# Side-chain changes in a minibinder against a DUF2262 domain

The target is a DUF2262 domain-containing protein from a Planctomycetaceae bacterium.

Target sequence: MQQTIQTDQFGQVEYNSATHSYDGQHRVSCFHSKQFSINADEFNEGLEQLHAFLSWLDANQTKMKHRVEYAIEDNDLIWDDTWDSILGDDWAERWDESGDGFLEDYLQFVSVNFYQNHIHLWVNTSGLHSDHLVHAHIKRENEAFDVDYCEL

Starting binder sequence: GKKIIRVIMDLPGGLTAELVARDDNGKFDQVIFKTKNGVVFMAIPASKLNLTEEEKADEIRRLAPNLPDETVAAILAALEIAKKILEKLRQ

Computed backbone of the complex, before any changes:
Amino acid sequence: MQQTIQTDQFGQVEYNSATHSYDGQHRVSCFHSKQFSINADEFNEGLEQLHAFLSWLDANQTKMKHRVEYAIEDNDLIWDDTWDSILGDDWAERWDESGDGFLEDYLQFVSVNFYQNHIHLWVNTSGLHSDHLVHAHIKRENEAFDVDYCEL
Amino acid sequence: GKKIIRVIMDLPGGLTAELVARDDNGKFDQVIFKTKNGVVFMAIPASKLNLTEEEKADEIRRLAPNLPDETVAAILAALEIAKKILEKLRQ
Repeated sequence: MQQTIQTDQFGQVEYNSATHSYDGQHRVSCFHSKQFSINADEFNEGLEQLHAFLSWLDANQTKMKHRVEYAIEDNDLIWDDTWDSILGDDWAERWDESGDGFLEDYLQFVSVNFYQNHIHLWVNTSGLHSDHLVHAHIKRENEAFDVDYCEL
Repeated sequence: GKKIIRVIMDLPGGLTAELVARDDNGKFDQVIFKTKNGVVFMAIPASKLNLTEEEKADEIRRLAPNLPDETVAAILAALEIAKKILEKLRQ
């Protein structure tokens, strides 16, 4: 494995033998961590997809948050008792009335990686899942990106 | 009130495992795995600590399929340590 690689997209990336990945940094401000990892066996595809995703995300943060919100519901990650405590007992009615974006202010992007031909997005939900991070599996659709599924 | 207990375990290659436990509800206990640069690459809820070693290894490989066998073994050892810490906290 080449220990360091210079890339046009992200500058220098560095091989990590413990994870078999190339680690680098991006500049998208909404992420808590600007660091990423790309599976070394998928390096060229990972560079292209991460660059495309991060470029798209820089202008589409709200859309991605709404898609993560939808995936949380679609994958049965609603924790009624915890959400009653944090959001109030009437949160389900308020969500129905508000529509898309109800969770937007609770969602914070933590970090992003590439492996298994997918972008992997880690999301903090501000206590809605306690200290768990939501792991979103991102798929590319034409010139945009959507959540395939998510899990805890 | 609630009290959060955090235990950081160092792994080979600068990786870390952080056990996050709450004194009021163990349902949300978890182990978070990060690279030396702080990139989260896996999180394992405490509910999965009682799985067999093979089942845990299968879950690790599903969540992070590019990890070398040595790293998977180190993660399994960290999960066993986390399990024992939680057992002591809950006595």

All structures and effects on binding described here come from prediction, not measurement, and are best read as informed guesses.

1. Changing the binder's V to R at position 39 and V to L at position 40 is predicted to be damaging. In the baseline, here the starting design, loop residue V39 rests against target Q35 and F36. V40 meets target W122 and L133 and hydrogen bonds through its backbone to N113. The candidate has no reliable placement, possibly because longer side chains crowd this close approach, and neither change is kept.

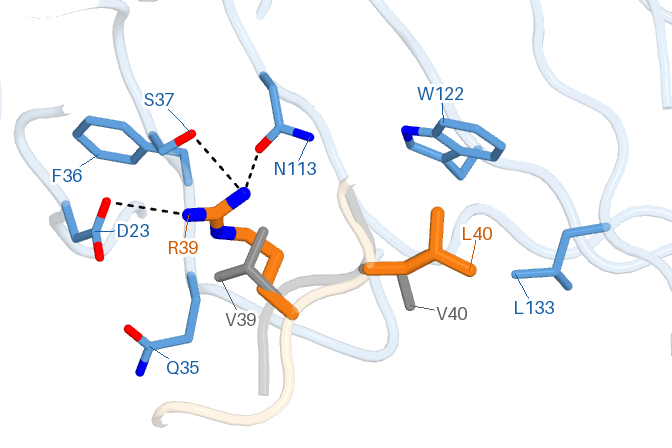
The changes at binder positions 39 and 40 near target Q35, F36, N113, W122 and L133, with old side chains gray, new ones orange and target residues blue. In every panel, a dashed line is a polar contact in that particular model; the discussion ignores those that don't recur across predictions.

2. F to M at position 41 with P to Q at position 68 is disfavored by the calculation. Binder F41, in strand 4, only grazes target N113, Y115 and W122, whereas loop residue P68 lies against target A18, T19 and H20. No dependable complex emerges. Losing the rigid proline ring may loosen the loop, although the methionine could also be responsible.

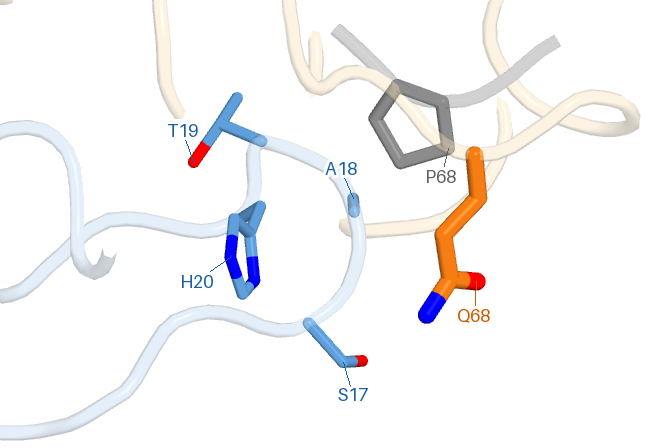
P to Q at binder position 68, beside target S17, A18, T19 and H20.

3. With L to R at position 63 and L to Y at position 67, the binder is less likely to bind, by the model. L63 in helix 1 makes a backbone hydrogen bond to target Y115, and L67 in the following loop touches target T19. The new side chains are larger and more polar, which may disturb this segment, but the placement is too uncertain to tell.

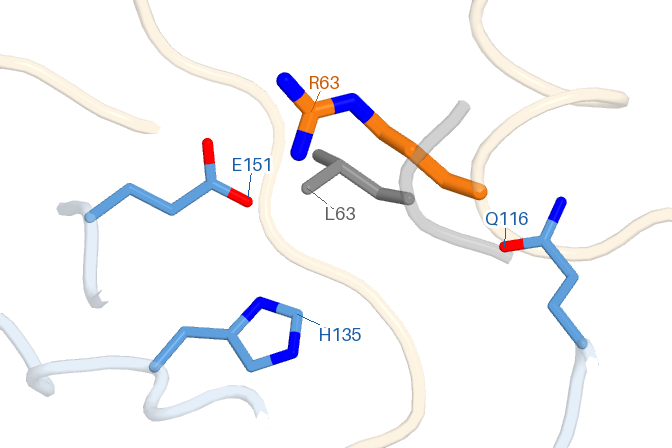
L to R at binder position 63, with target Q116, H135 and E151.

4. The candidate with I to L at position 4 and T to N at position 71 is predicted to be severely damaged as a binder. I4 in strand 1 hardly reaches target D131. T71 in helix 2 both touches target A18 and hydrogen bonds to its backbone, a pairing suited to threonine's methyl and hydroxyl groups. That makes position 71 the likelier cause, though no trustworthy structure supports the inference.

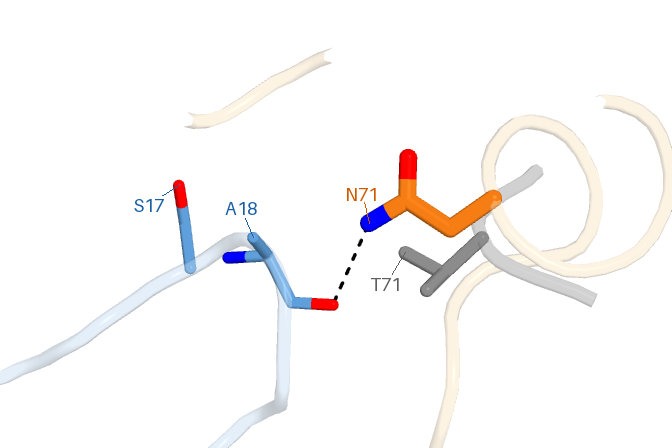
T to N at binder position 71, next to target S17 and A18.

5. When F goes to Q at position 28 and L to K at position 67, the modelled interaction gets weaker. Binder Q28 keeps the loop's contact with target W79 and adds hydrogen bonds to T82, S130 and, through the backbone, H132. K67 still touches target T19 and now bonds to its backbone. However, binder N66 loses its own bond to T19, and P68 leaves target H20. Disturbance of this second loop may outweigh the gains.

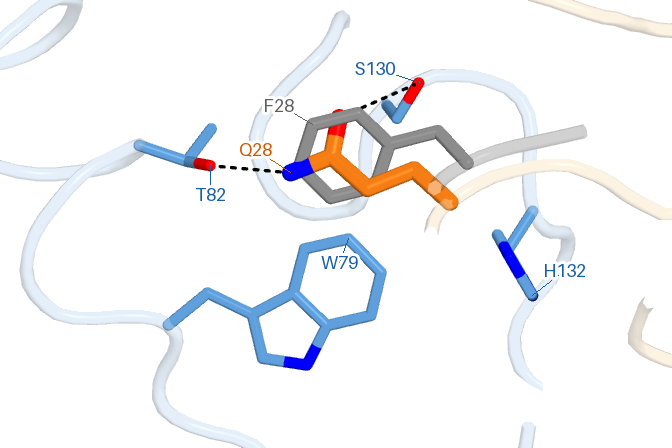
F to Q at binder position 28, among target W79, T82, S130 and H132.

6. The calculation disfavors R to I at position 22 combined with N to D at position 66. In strand 2, I22 sits more closely against target S130 than the arginine does. Binder N66 hydrogen bonds to the backbone of target T19 and H20, whereas D66 bonds to target N39 and brings a negative charge close to target D41. Repulsion is a plausible cost, as is removing a positive charge from position 22.

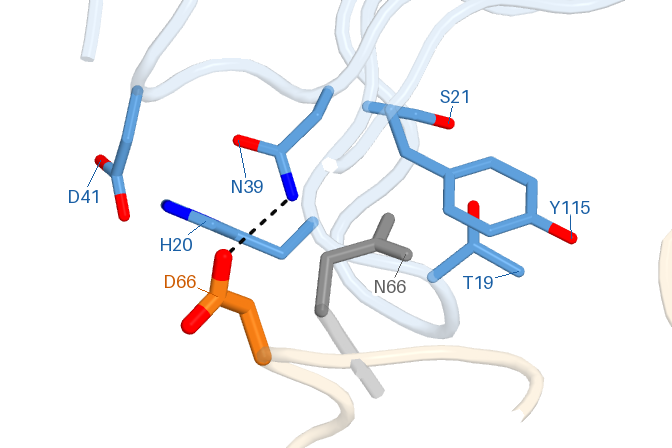
N to D at binder position 66, with target T19, H20, N39 and D41.

7. F to T at position 28 together with R to H at position 62 is predicted to be highly damaging. The baseline has F28 against target W79, and R62 of helix 1 in a salt bridge with target E151. Histidine is shorter and mostly uncharged, so it is unlikely to preserve that bridge. The model cannot place the candidate with confidence, and the two effects cannot be separated here.

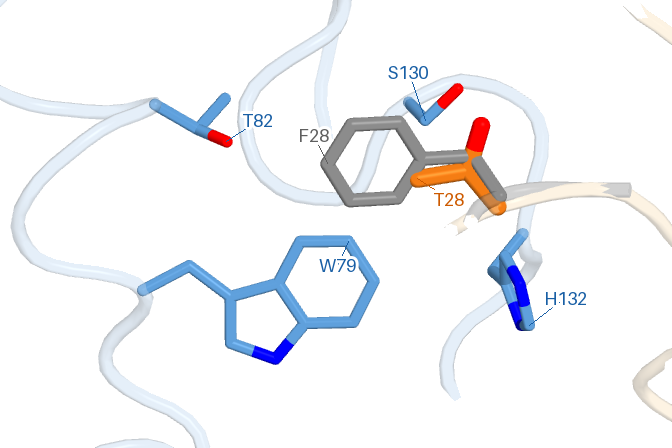
F to T at binder position 28, overlaid on the baseline pose near target W79, T82, S130 and H132.

8. Q to K at position 30 and V to I at position 40 are predicted to be tolerated, with about the same outcome as the baseline. The binder shifts, and position 30 in strand 3 exchanges target H132 for contact and a hydrogen bond with target L152. I40 retains target N113 and W122 but not L133. Elsewhere, binder V20 gains target H132, while P65 loses Y115 and Q116. Gains and losses apparently cancel, and the starting design remains the baseline.

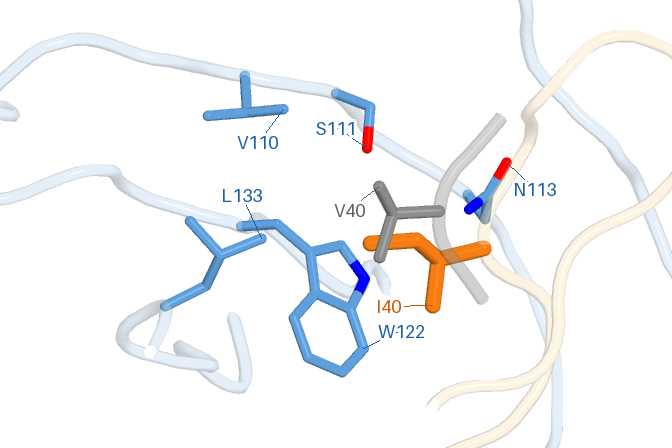
V to I at binder position 40, near target S111, N113, W122 and L133.

9. V to I at position 20 with N to K at position 66 is predicted to be advantageous. I20 in strand 2 meets target D131 as the valine does. K66 gives up the asparagine's hydrogen bonds and only skims target T19, H20, N39 and D41, though its charge may suit the acidic D41. Binder R61 and A64 gain backbone hydrogen bonds to target Q116 as P65 loses contact with it, which may account for the benefit. Both changes enter the baseline.

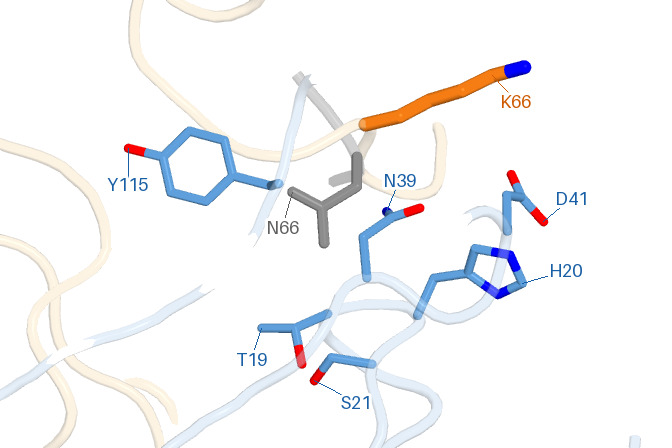
N to K at binder position 66, with target T19, H20, N39 and D41.

10. On changing G to P at position 26 and F to T at position 28, the modelled interaction gets much stronger. Position 26 has no lasting target contact before or after, but proline may stiffen the loop. T28 keeps the contact with target W79 and the backbone bond to H132 seen in this baseline, and also reaches S130. Binder V39 loses target F36. The same threonine appears in candidate 7, so its value evidently depends on context. The pair is carried forward.

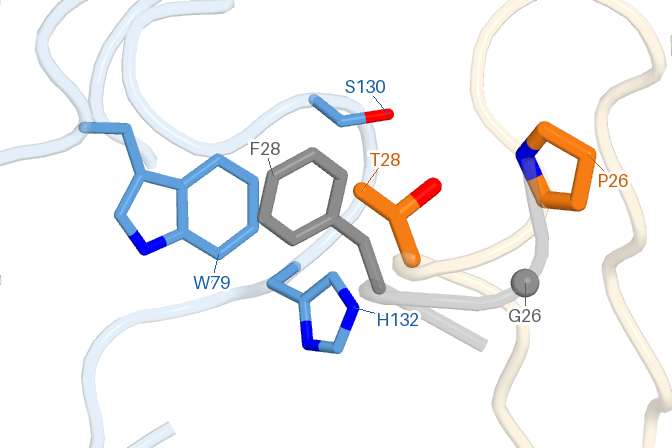
G to P at binder position 26 and F to T at position 28, beside target W79, S130 and H132.

11. V to M at position 40 plus F to W at position 41 is strongly disfavored by the calculation. Binder V40 lies against target W122 and makes backbone hydrogen bonds to both N113 and W122, with F41 at the edge of the same patch. No credible binding mode remains. Backbone bonds demand a close approach, which enlarging both neighbors probably obstructs.

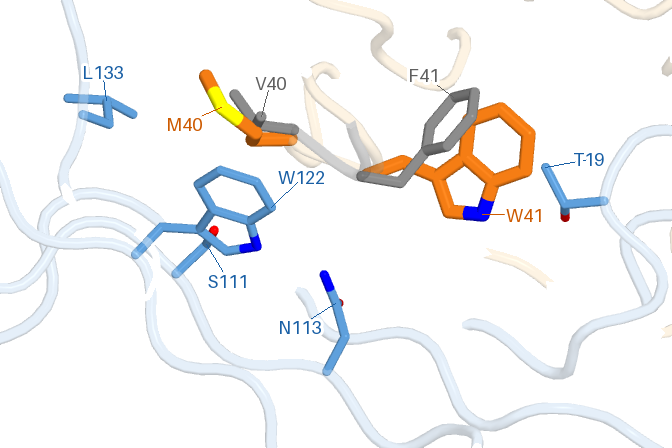
V to M at binder position 40 and F to W at position 41, with target T19, N113, W122 and L133.

12. A binder with L to V at position 15 and R to Y at position 61 is more likely to bind, by the model. The shorter V15 in strand 2 draws back from target A18 and T19, while Y61 in helix 1 keeps the backbone bond to target Q116. Binder T35 now touches target T19, and N37 reaches target D23 and bonds to the backbone of F36. The smaller residue may let this loop settle closer, though neither change is tested alone. This candidate becomes the baseline.

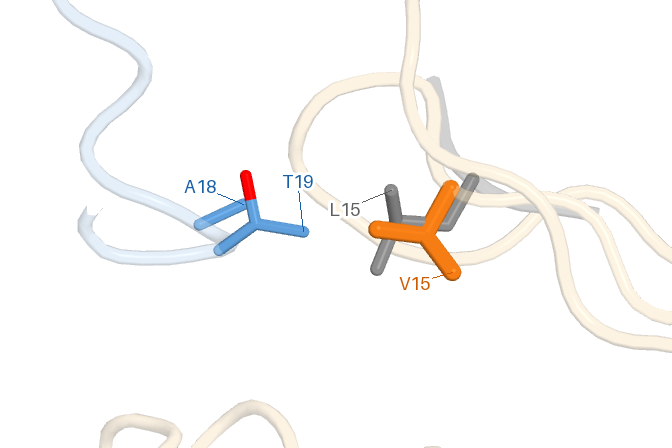
L to V at binder position 15, next to target A18 and T19.

13. G to K at position 13 and F to Y at position 41 together make the modelled interaction weaker. Loop position 13 stays marginal, near target A18. Y41 retains the backbone bond to target Y115 and adds contact with T19, which binder P68 loses. Binder K36 and R62 gain contacts with target N16 and Q116, respectively. The contacts do not clearly explain the decline.

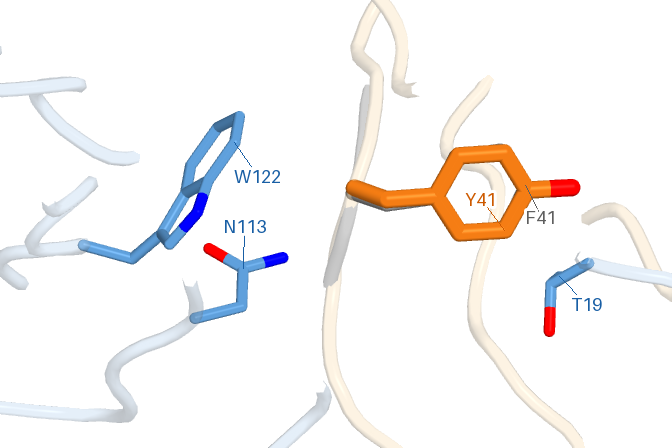
F to Y at binder position 41, near target T19, N113 and W122.

14. The calculation heavily disfavors N to R at position 37 with V to Y at position 39. Binder N37 touches target D23 and hydrogen bonds to Q35 and the backbone of F36, while V39 nestles among target Q35, F36, S37 and N113. The candidate's position on the target is unresolved. As in candidate 1, bulky residues seem ill suited to a loop lying so close to the target's strands.

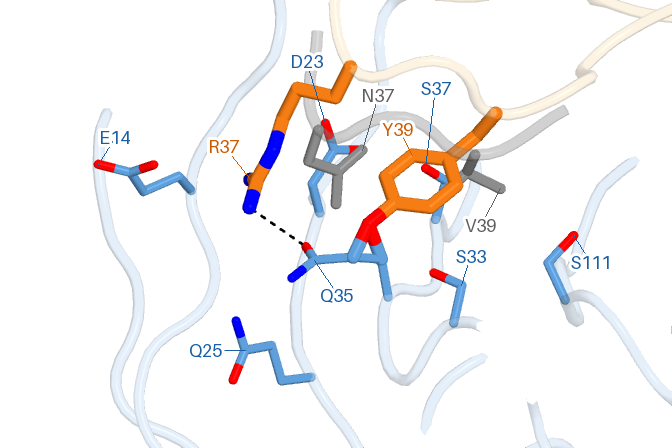
N to R at binder position 37 and V to Y at position 39, with target D23, Q35, S37 and S111.

15. R to P at position 62 and T to W at position 71 are predicted to be very damaging. Proline cannot form the salt bridge to target E151 and may distort helix 1. Tryptophan is far larger than threonine and lacks the hydroxyl that presumably bonds to target A18. The model finds no convincing arrangement, echoing candidates 4 and 7, which alter the same positions.

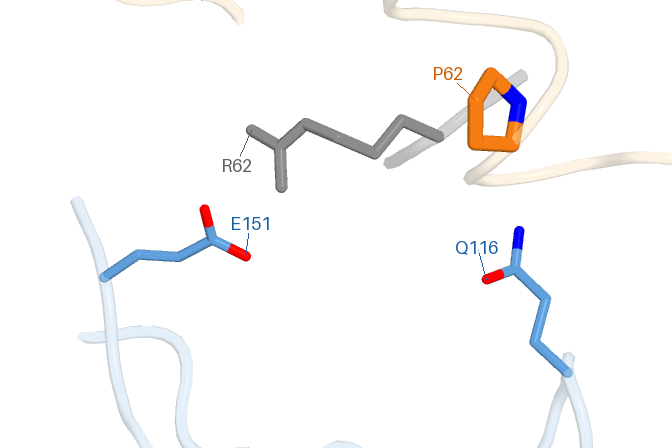
R to P at binder position 62, overlaid on the baseline pose near target Q116 and E151.

16. With Y to E at position 61 and A to V at position 64, binding is much less likely, by the model. Both positions lose their backbone hydrogen bonds to target Q116: E61 has no persistent partner, and V64 touches target Y115 instead. Binder N37 loses target D23 and its bond to Q35, and T35 leaves T19, despite new contacts at binder positions 28, 36 and 41. Extra bulk at 64 or an acid near this acidic target may unseat the segment.

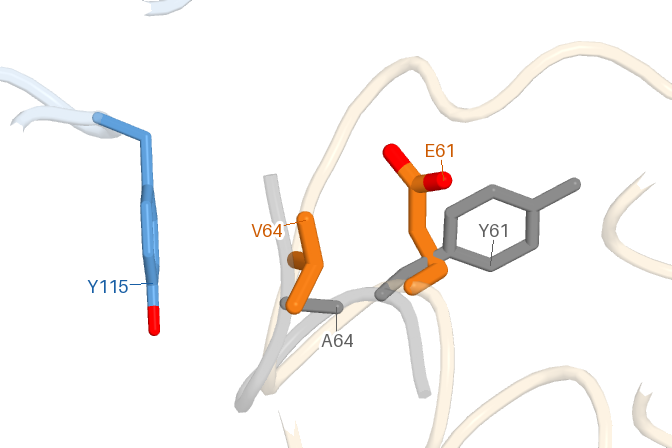
Y to E at binder position 61 and A to V at position 64, with target Y115.

17. P to Q at position 12 with K to E at position 36 is disfavored by the calculation. Position 12 in strand 1 only brushes target A18 in either form. In the loop, E36 gains a hydrogen bond to target N16, which the lysine scarcely reaches. These contacts leave the outcome unexplained, although lost rigidity or added negative charge could contribute.

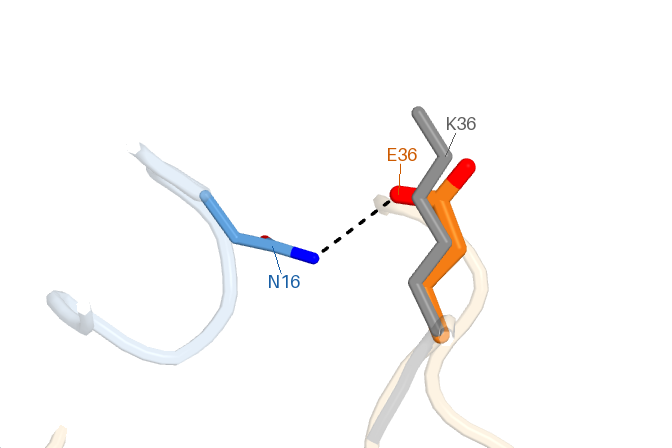
K to E at binder position 36, beside target N16.

The best design is candidate 12, carrying the changes of candidates 9, 10 and 12. Its interface is confidently modelled, and it is predicted to be far better than the start.

Final binder sequence: GKKIIRVIMDLPGGVTAELIARDDNPKTDQVIFKTKNGVVFMAIPASKLNLTEEEKADEIYRLAPKLPDETVAAILAALEIAKKILEKLRQ

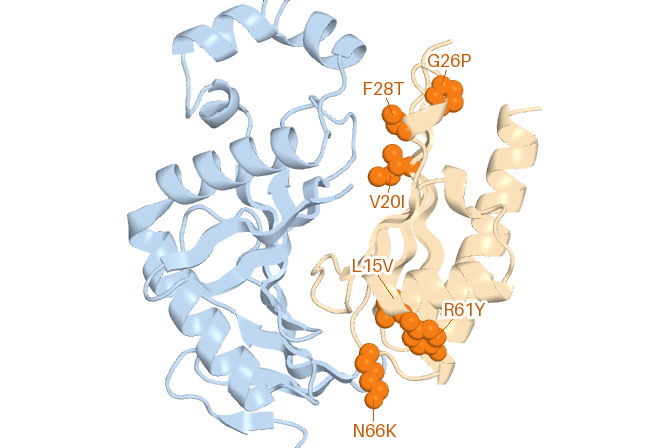
The final complex, with the target pale blue, the binder pale orange and side chains that differ from the start as orange spheres.

The predictions favor a binder whose backbone comes close to the target: V40 at target N113 and W122, F41 and L63 at Y115, and positions 61 and 64 at Q116. Compact side chains appear to suit this fit, with polar N37 and nonpolar V39 against target Q35 and F36, valine or isoleucine at 40, and alanine at 64. Target A18 to H20 is met by binder T35, L67, P68 and T71, with the smaller V15 alongside. At target W79 and S130 to H132, the favored combination is T28 with P26, supported by I20 and Q30.

Positive charge is favored opposite the target's acids, with binder R62 at E151, R6 and R22 at D131, and K66 near D41. The predictions argue against enlarging positions 37, 39 and 41, replacing R62 or T71, and introducing acids at 36, 61 or 66. Because every candidate carries paired changes, these preferences for individual positions remain inferences.